Substitutions in a minibinder against a bacterial cofactor biosynthesis protein

The binder covered a surface made of histidine- and glycine-rich loops and an adjoining, positively charged helix. This surface belonged to a bacterial dinitrogenase iron-molybdenum cofactor biosynthesis domain-containing protein. All structures and outcomes below came from computation, and no affinity was measured.

Target sequence: MKICLPTEGKNGLSEVVHNHFGSAKYFTIYDTSLKLIEIIKNDNEHHEHGSCNPVGSISKYNIDAIMTNGMGRRAVQKLNDDGIKVYLLDGNTVNEAIKNFETNKLTELTSENACGGHGCH

Starting binder, 88 residues: NNNNHDDDVYYSDDDYDWQISNAEYLLHEFRRARKGSALKRQTRRELQEALRILRRMIRKAKKNKKYKYYREMTRLYRQIVRALRRDQ

Modelled complex:
């Protein structure tokens, strides 16, 4: 299973998770079966010259799930349409987030419970 | 990338939807975040970046006759500007 986390840098399991998926400078992909890490720069740094959709950039890596502190409803729907599940992140580092995910205690975001514009209160 | 013109840039419907969703979420979080918090400061920086992106995408939406996106993003842009000013 491949899990994508937004991260502040490229330090692997000890790296600090980033608060917002869309604005992260890096994505850290953890393969739970192989226990391997792959680190990707987020294409958002090049919005003025190309795509403004980081989901498109990560779809090439066969991601099964992403973790985030929150995400808008449209984005969650598009991820779910591509077969990617979205979980609320719990932990300050990649390692903490992965351990909390492996206990199966994370809340899944769906188009029904995700933030949609002004209705996010 | 000071010398590049963005005439070649094409945004798909997915690009518009993603950016609208992201900017709306950031605005919601910004309004809720406690004044003076690290989260408020980080979200402010991200909203400022979102404004730059939205400005470009708004121009392209109009040129490409994507009027639904043009109107929605223009409204969102104004809401973000207003929110950032009120937090002074």

Each mutant was made from, and compared with, the best design up to that point, called the working design.

Mutant 1 combined N to Q at position 4 with R to K at position 56. Binder loop residue N4 had no stable contact, and R56, in helix 2, grazed target H47 and H49. The mutant was predicted to bind about as tightly as the start and was set aside. Q4 remained free and K56 only brushed target E45 and H47, suggesting that both were peripheral.

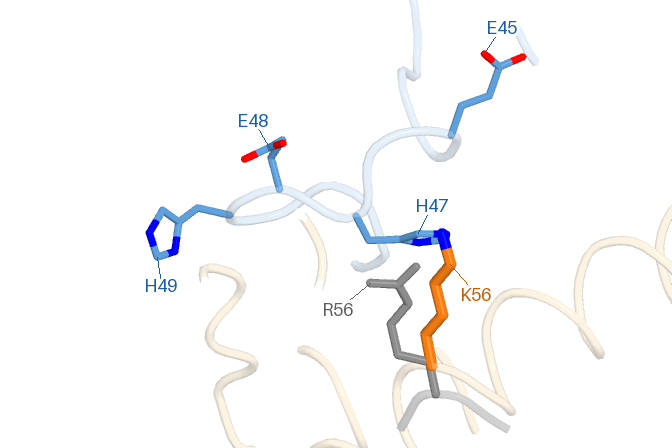
R to K at position 56 near target E45, H47, E48 and H49, with the old side chain gray, the new one orange and target residues blue. These views use one predicted model apiece and draw its polar contacts as dashes; a bond that most other predictions lack is treated as absent in the text.

Mutant 2 carried R to K at position 56 alone, replacing the arginine that grazed target H47 and H49. Predicted binding held steady, and the substitution was not kept. K56 made no lasting contact, so the arginine's light touch probably contributed little.

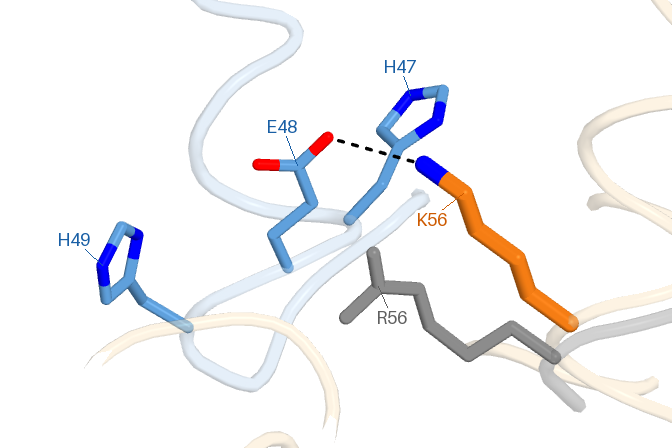
R to K at position 56 beside target H47, E48 and H49.

Mutant 3 combined D to N at position 17 with N to H at position 22, both in helix 1. D17 had formed salt bridges with target R74 and K78, while N22 skimmed target G22. Binding was expected to be stronger, and this became the working design. N17 gave up the salt bridges but packed against and hydrogen-bonded to R74. H22 lay against target G22, S23 and C52 and hydrogen-bonded to S23. This mutant alone could not apportion the gain.

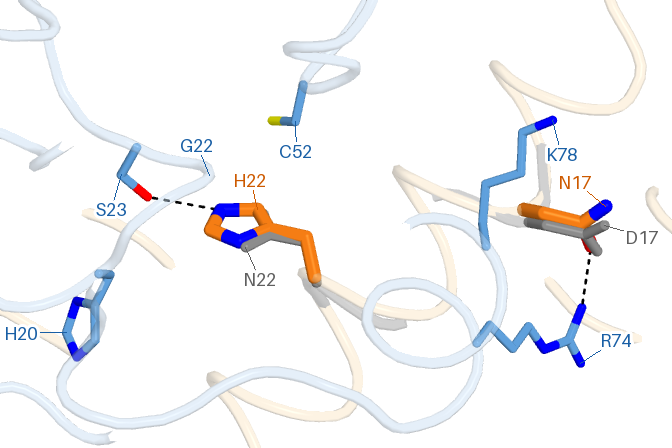
D to N at position 17 and N to H at position 22, with target G22, S23, C52, R74 and K78.

Mutant 4 changed E to S at position 46 in helix 2, where the glutamate hydrogen-bonded to target H18, H20 and S23. The substitution compromised predicted affinity and was discarded. S46 kept only the bond to H20, probably because serine was too short to bridge all three partners.

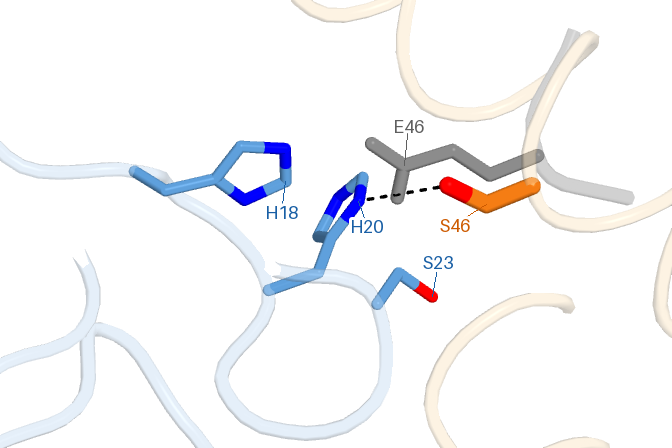
E to S at position 46 with target H18, H20 and S23.

Mutant 5 returned H to N at position 22, removing the histidine that touched target G22, S23 and C52. It was predicted to bind much like the working design, which retained H22. N22 made only slight contact with G22. Since N17 was still present, the earlier gain appeared to come mainly from position 17.

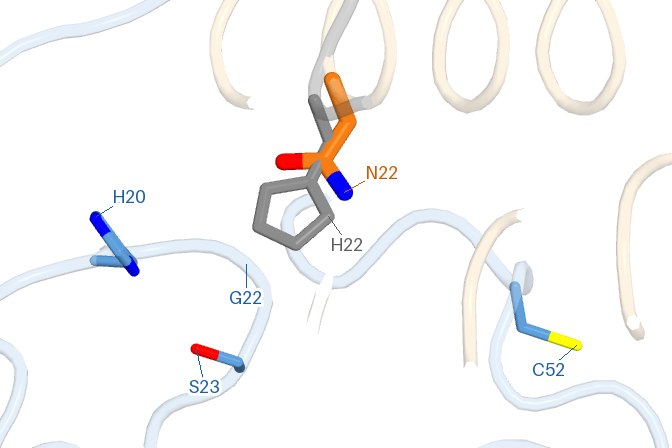
H to N at position 22 with target H20, G22, S23 and C52.

Mutant 6 changed W to M at position 18 in helix 1. The tryptophan had rested on target N53, P54, V55, M71, A75 and L79. Modelled binding improved, and M18 was carried forward. It kept N53 and A75 and reached target R74 and K78. A flexible hydrophobic chain may have fitted against the target helix more easily than a rigid double ring.

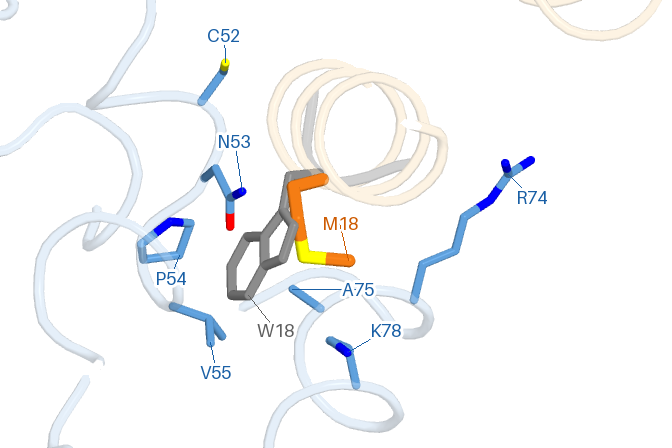
W to M at position 18 among target N53, P54, V55, R74, A75 and K78.

Mutant 7 combined N to Y at position 17 with E to Y at position 49. N17 had hydrogen-bonded to target R74, whereas E49, in helix 2, had no persistent partner. Binding was expected to be much weaker, and both were dropped. Y17 touched R74 without the hydrogen bond, Y49 grazed target N44, and binder S21 lost its bond to the target G72 backbone. Crowding near R74 was a plausible cause, but neither substitution was tested alone.

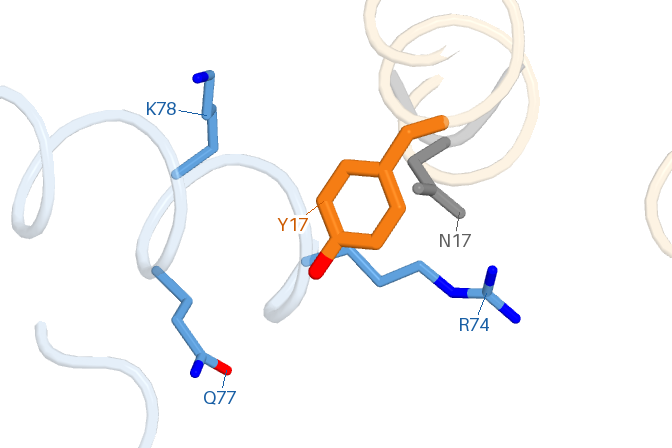
N to Y at position 17 with target R74, Q77 and K78.

Mutant 8 changed L to I at position 26 in helix 1, where the leucine packed against target H20. The substitution severely compromised predicted affinity and was rejected. I26 still touched H20, but binder H22 and Q42 lost hydrogen bonds to target S23 and H18, respectively. Isoleucine branches closer to the backbone, which may have disturbed the fit against this loop.

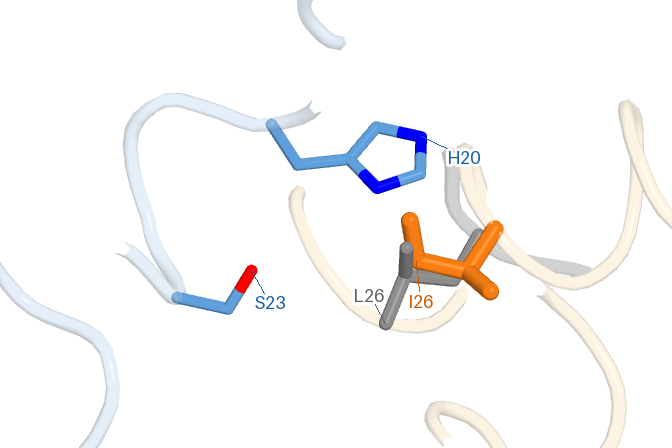
L to I at position 26 with target H20 and S23.

Mutant 9 changed Y to M at position 25 in helix 1. The tyrosine had contacted target H20, G70, M71 and C115. The mutant was predicted to bind far more loosely and was not kept. M25 touched the same residues, so contacts alone did not readily explain the loss. A broad, flat ring probably filled the space better.

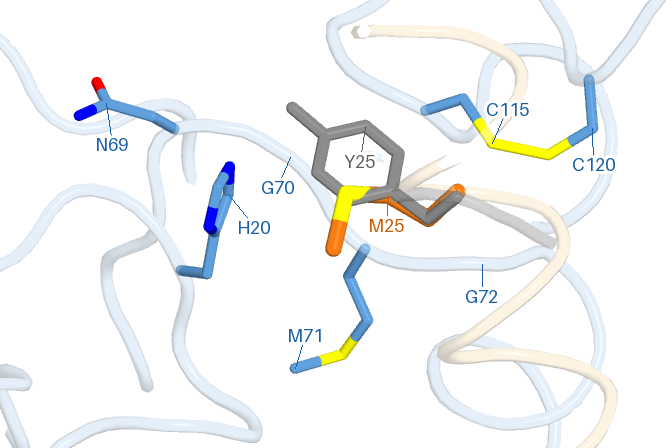
Y to M at position 25 among target H20, G70, M71 and C115.

Mutant 10 changed M to Q at position 57 in helix 2, where the methionine now only brushed target C52. Computed binding held steady, and M57 stayed. Q57 had no regular contact, consistent with a position at the margin of the interface.

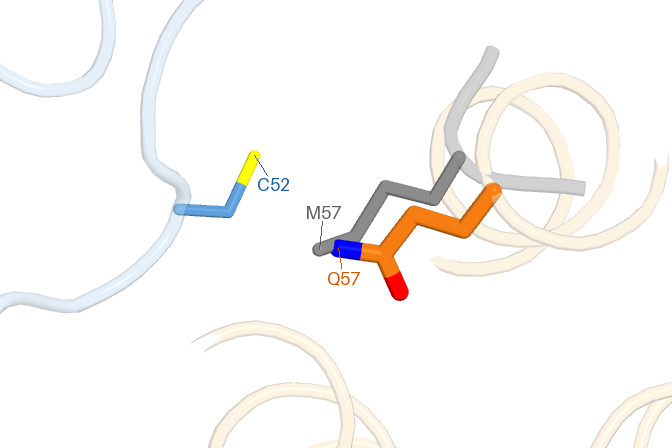
M to Q at position 57 near target C52.

Mutant 11 changed Y to Q at position 25, replacing the ring that lay against target H20, G70, M71 and C115. Binding was expected to be much weaker, and the mutant was discarded. It could not be placed reliably on the target, so its contacts were uncertain. Together with the methionine result, this suggested that a flexible chain, polar or not, was a poor replacement for the ring.

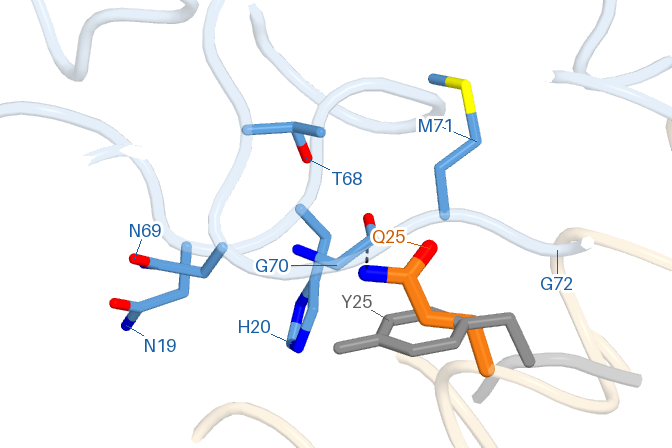
Y to Q at position 25 with target H20, N69, G70, M71 and G72.

Mutant 12 changed S to E at position 21 in helix 1. The serine had hydrogen-bonded to the backbone of target G72, R74 and A75. The substitution sharply reduced predicted affinity and was rejected. No trustworthy binding arrangement emerged. Glutamate was probably too long for a spot so close to the target backbone, despite the positive charge nearby.

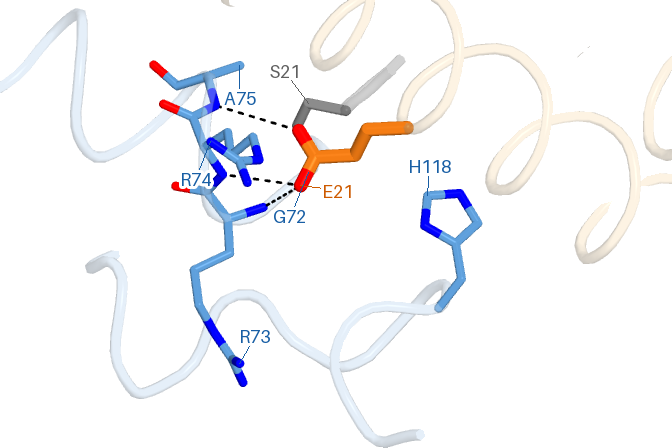
S to E at position 21 with target G72, R73, R74 and A75.

Mutant 13 changed S to A at position 21, removing the hydroxyl that engaged the same stretch of backbone. It was predicted to bind far more loosely, and S21 stayed. A21 packed against target R74 and A75 without the hydrogen bonds. Small size was apparently insufficient, and the site seemed to need the hydroxyl as well.

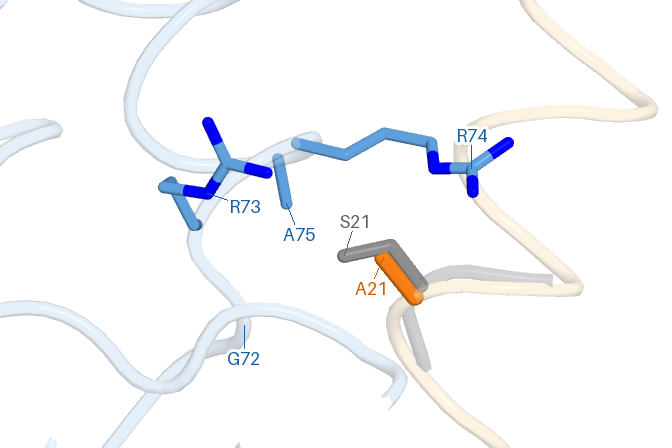
S to A at position 21 with target G72, R73, R74 and A75.

Mutant 14 changed I to Y at position 20 in helix 1, where the isoleucine leaned on target R74. Predicted binding improved, making this the working design. Y20 also packed on R74, and binder S21 gained packing against target G72 and A75. An aromatic ring can stack against arginine's flat, charged end, which may explain the gain. Binder H22 lost its bond to target S23, suggesting that this bond was dispensable.

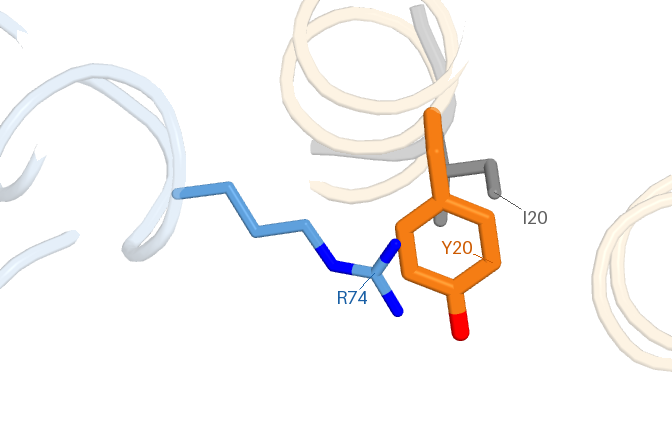
I to Y at position 20 beside target R74.

Mutant 15 changed S to T at position 12, a binder loop residue with no stable target contact. Binding was expected to be essentially unchanged, and S12 was retained. T12 also stayed clear of the target, so its extra methyl group probably had nothing to engage.

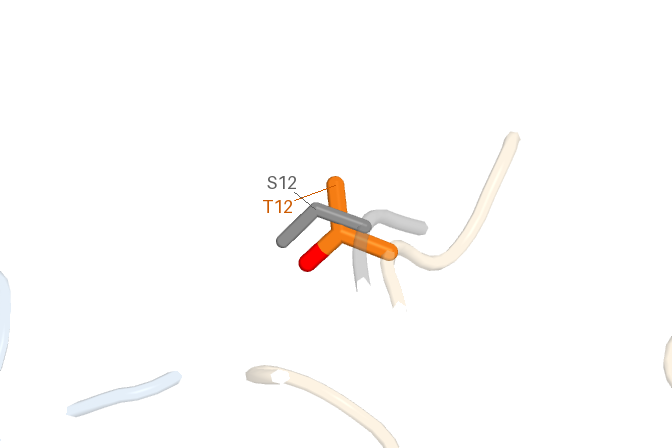
S to T at position 12, with no target residue close enough to be drawn.

Mutant 16 combined Y to F at position 11 with I to K at position 53. Y11, in a loop, had touched target G50 and C52, and I53, in helix 2, also touched C52. The pair greatly compromised predicted affinity and was dropped. F11 had no lasting contact, and K53 only grazed target N44. Lost packing around C52 was a likely cause, although the two effects could not be separated.

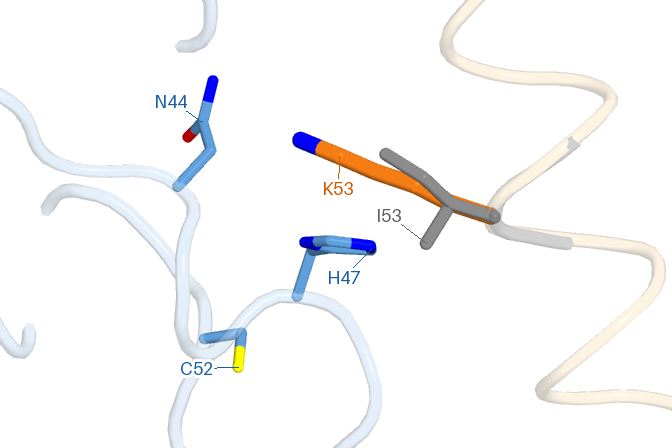
I to K at position 53 with target N44, H47 and C52.

Mutant 17 changed E to S at position 29 in helix 1, where the glutamate scarcely contacted target H20. It was predicted to bind more tightly and became the working design. S29 both packed against and hydrogen-bonded to H20. The shorter side chain probably placed its oxygen at a better distance from the histidine ring.

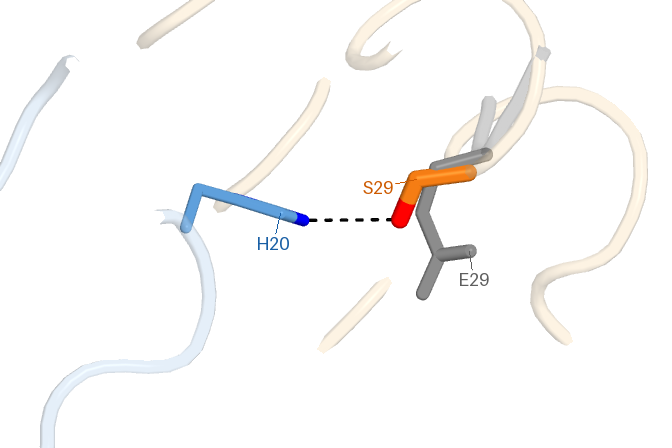
E to S at position 29 beside target H20.

Mutant 18 changed E to L at position 46, replacing the carboxylate bonded to target H18, H20 and S23. Modelled binding deteriorated steeply, and E46 stayed. The mutant had no dependable position on the target. Leucine's side chain cannot form hydrogen bonds, so this result and the serine result suggested a need for both reach and polarity.

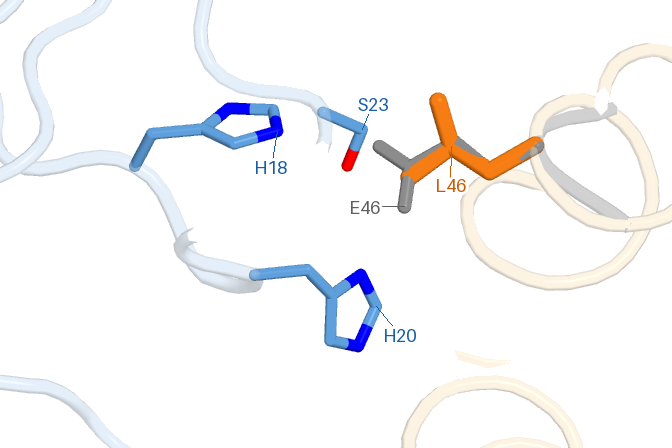
E to L at position 46, laid onto the earlier design's pose, with target H18, H20 and S23.

Mutant 17 was the best design overall, with a confidently modelled interface and much stronger predicted binding than the start. It carried N17, M18, Y20, H22 and S29, all in helix 1.

Final sequence: NNNNHDDDVYYSDDDYNMQYSHAEYLLHSFRRARKGSALKRQTRRELQEALRILRRMIRKAKKNKKYKYYREMTRLYRQIVRALRRDQ

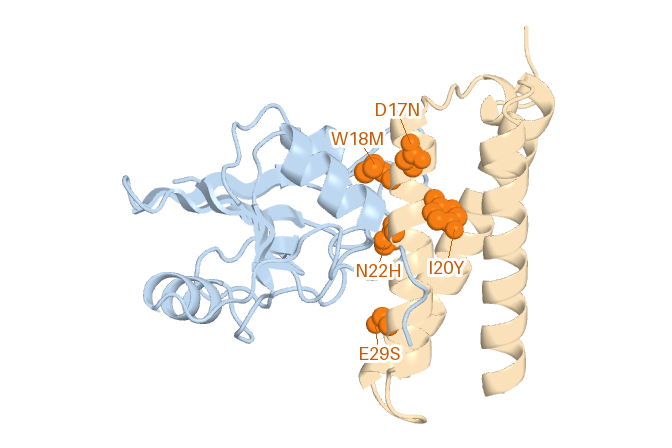
The final complex, with the target pale blue, the binder pale orange and side chains differing from the start as orange spheres.

The predictions favored a binder that engaged two main patches. At the target helix bearing R74, they favored a neutral amide at binder position 17, a flexible hydrophobic chain at 18 and an aromatic ring at 20. Position 21 called for a small hydroxyl side chain bonded to the target backbone. Around target H20, they favored tyrosine at binder position 25, leucine at 26, serine at 29 and a glutamate at 46 that also reached target H18 and S23.

The predictions argued against enlarging position 21 or removing its hydroxyl, giving up the ring at 25, branching near the backbone at 26, and putting a short or nonpolar side chain at 46. Less certainly, they discouraged paired tyrosines at 17 and 49 and disruption of the packing on target C52 by binder positions 11 and 53. The substitutions tried at binder positions 4, 12, 22, 56 and 57 appeared to matter little.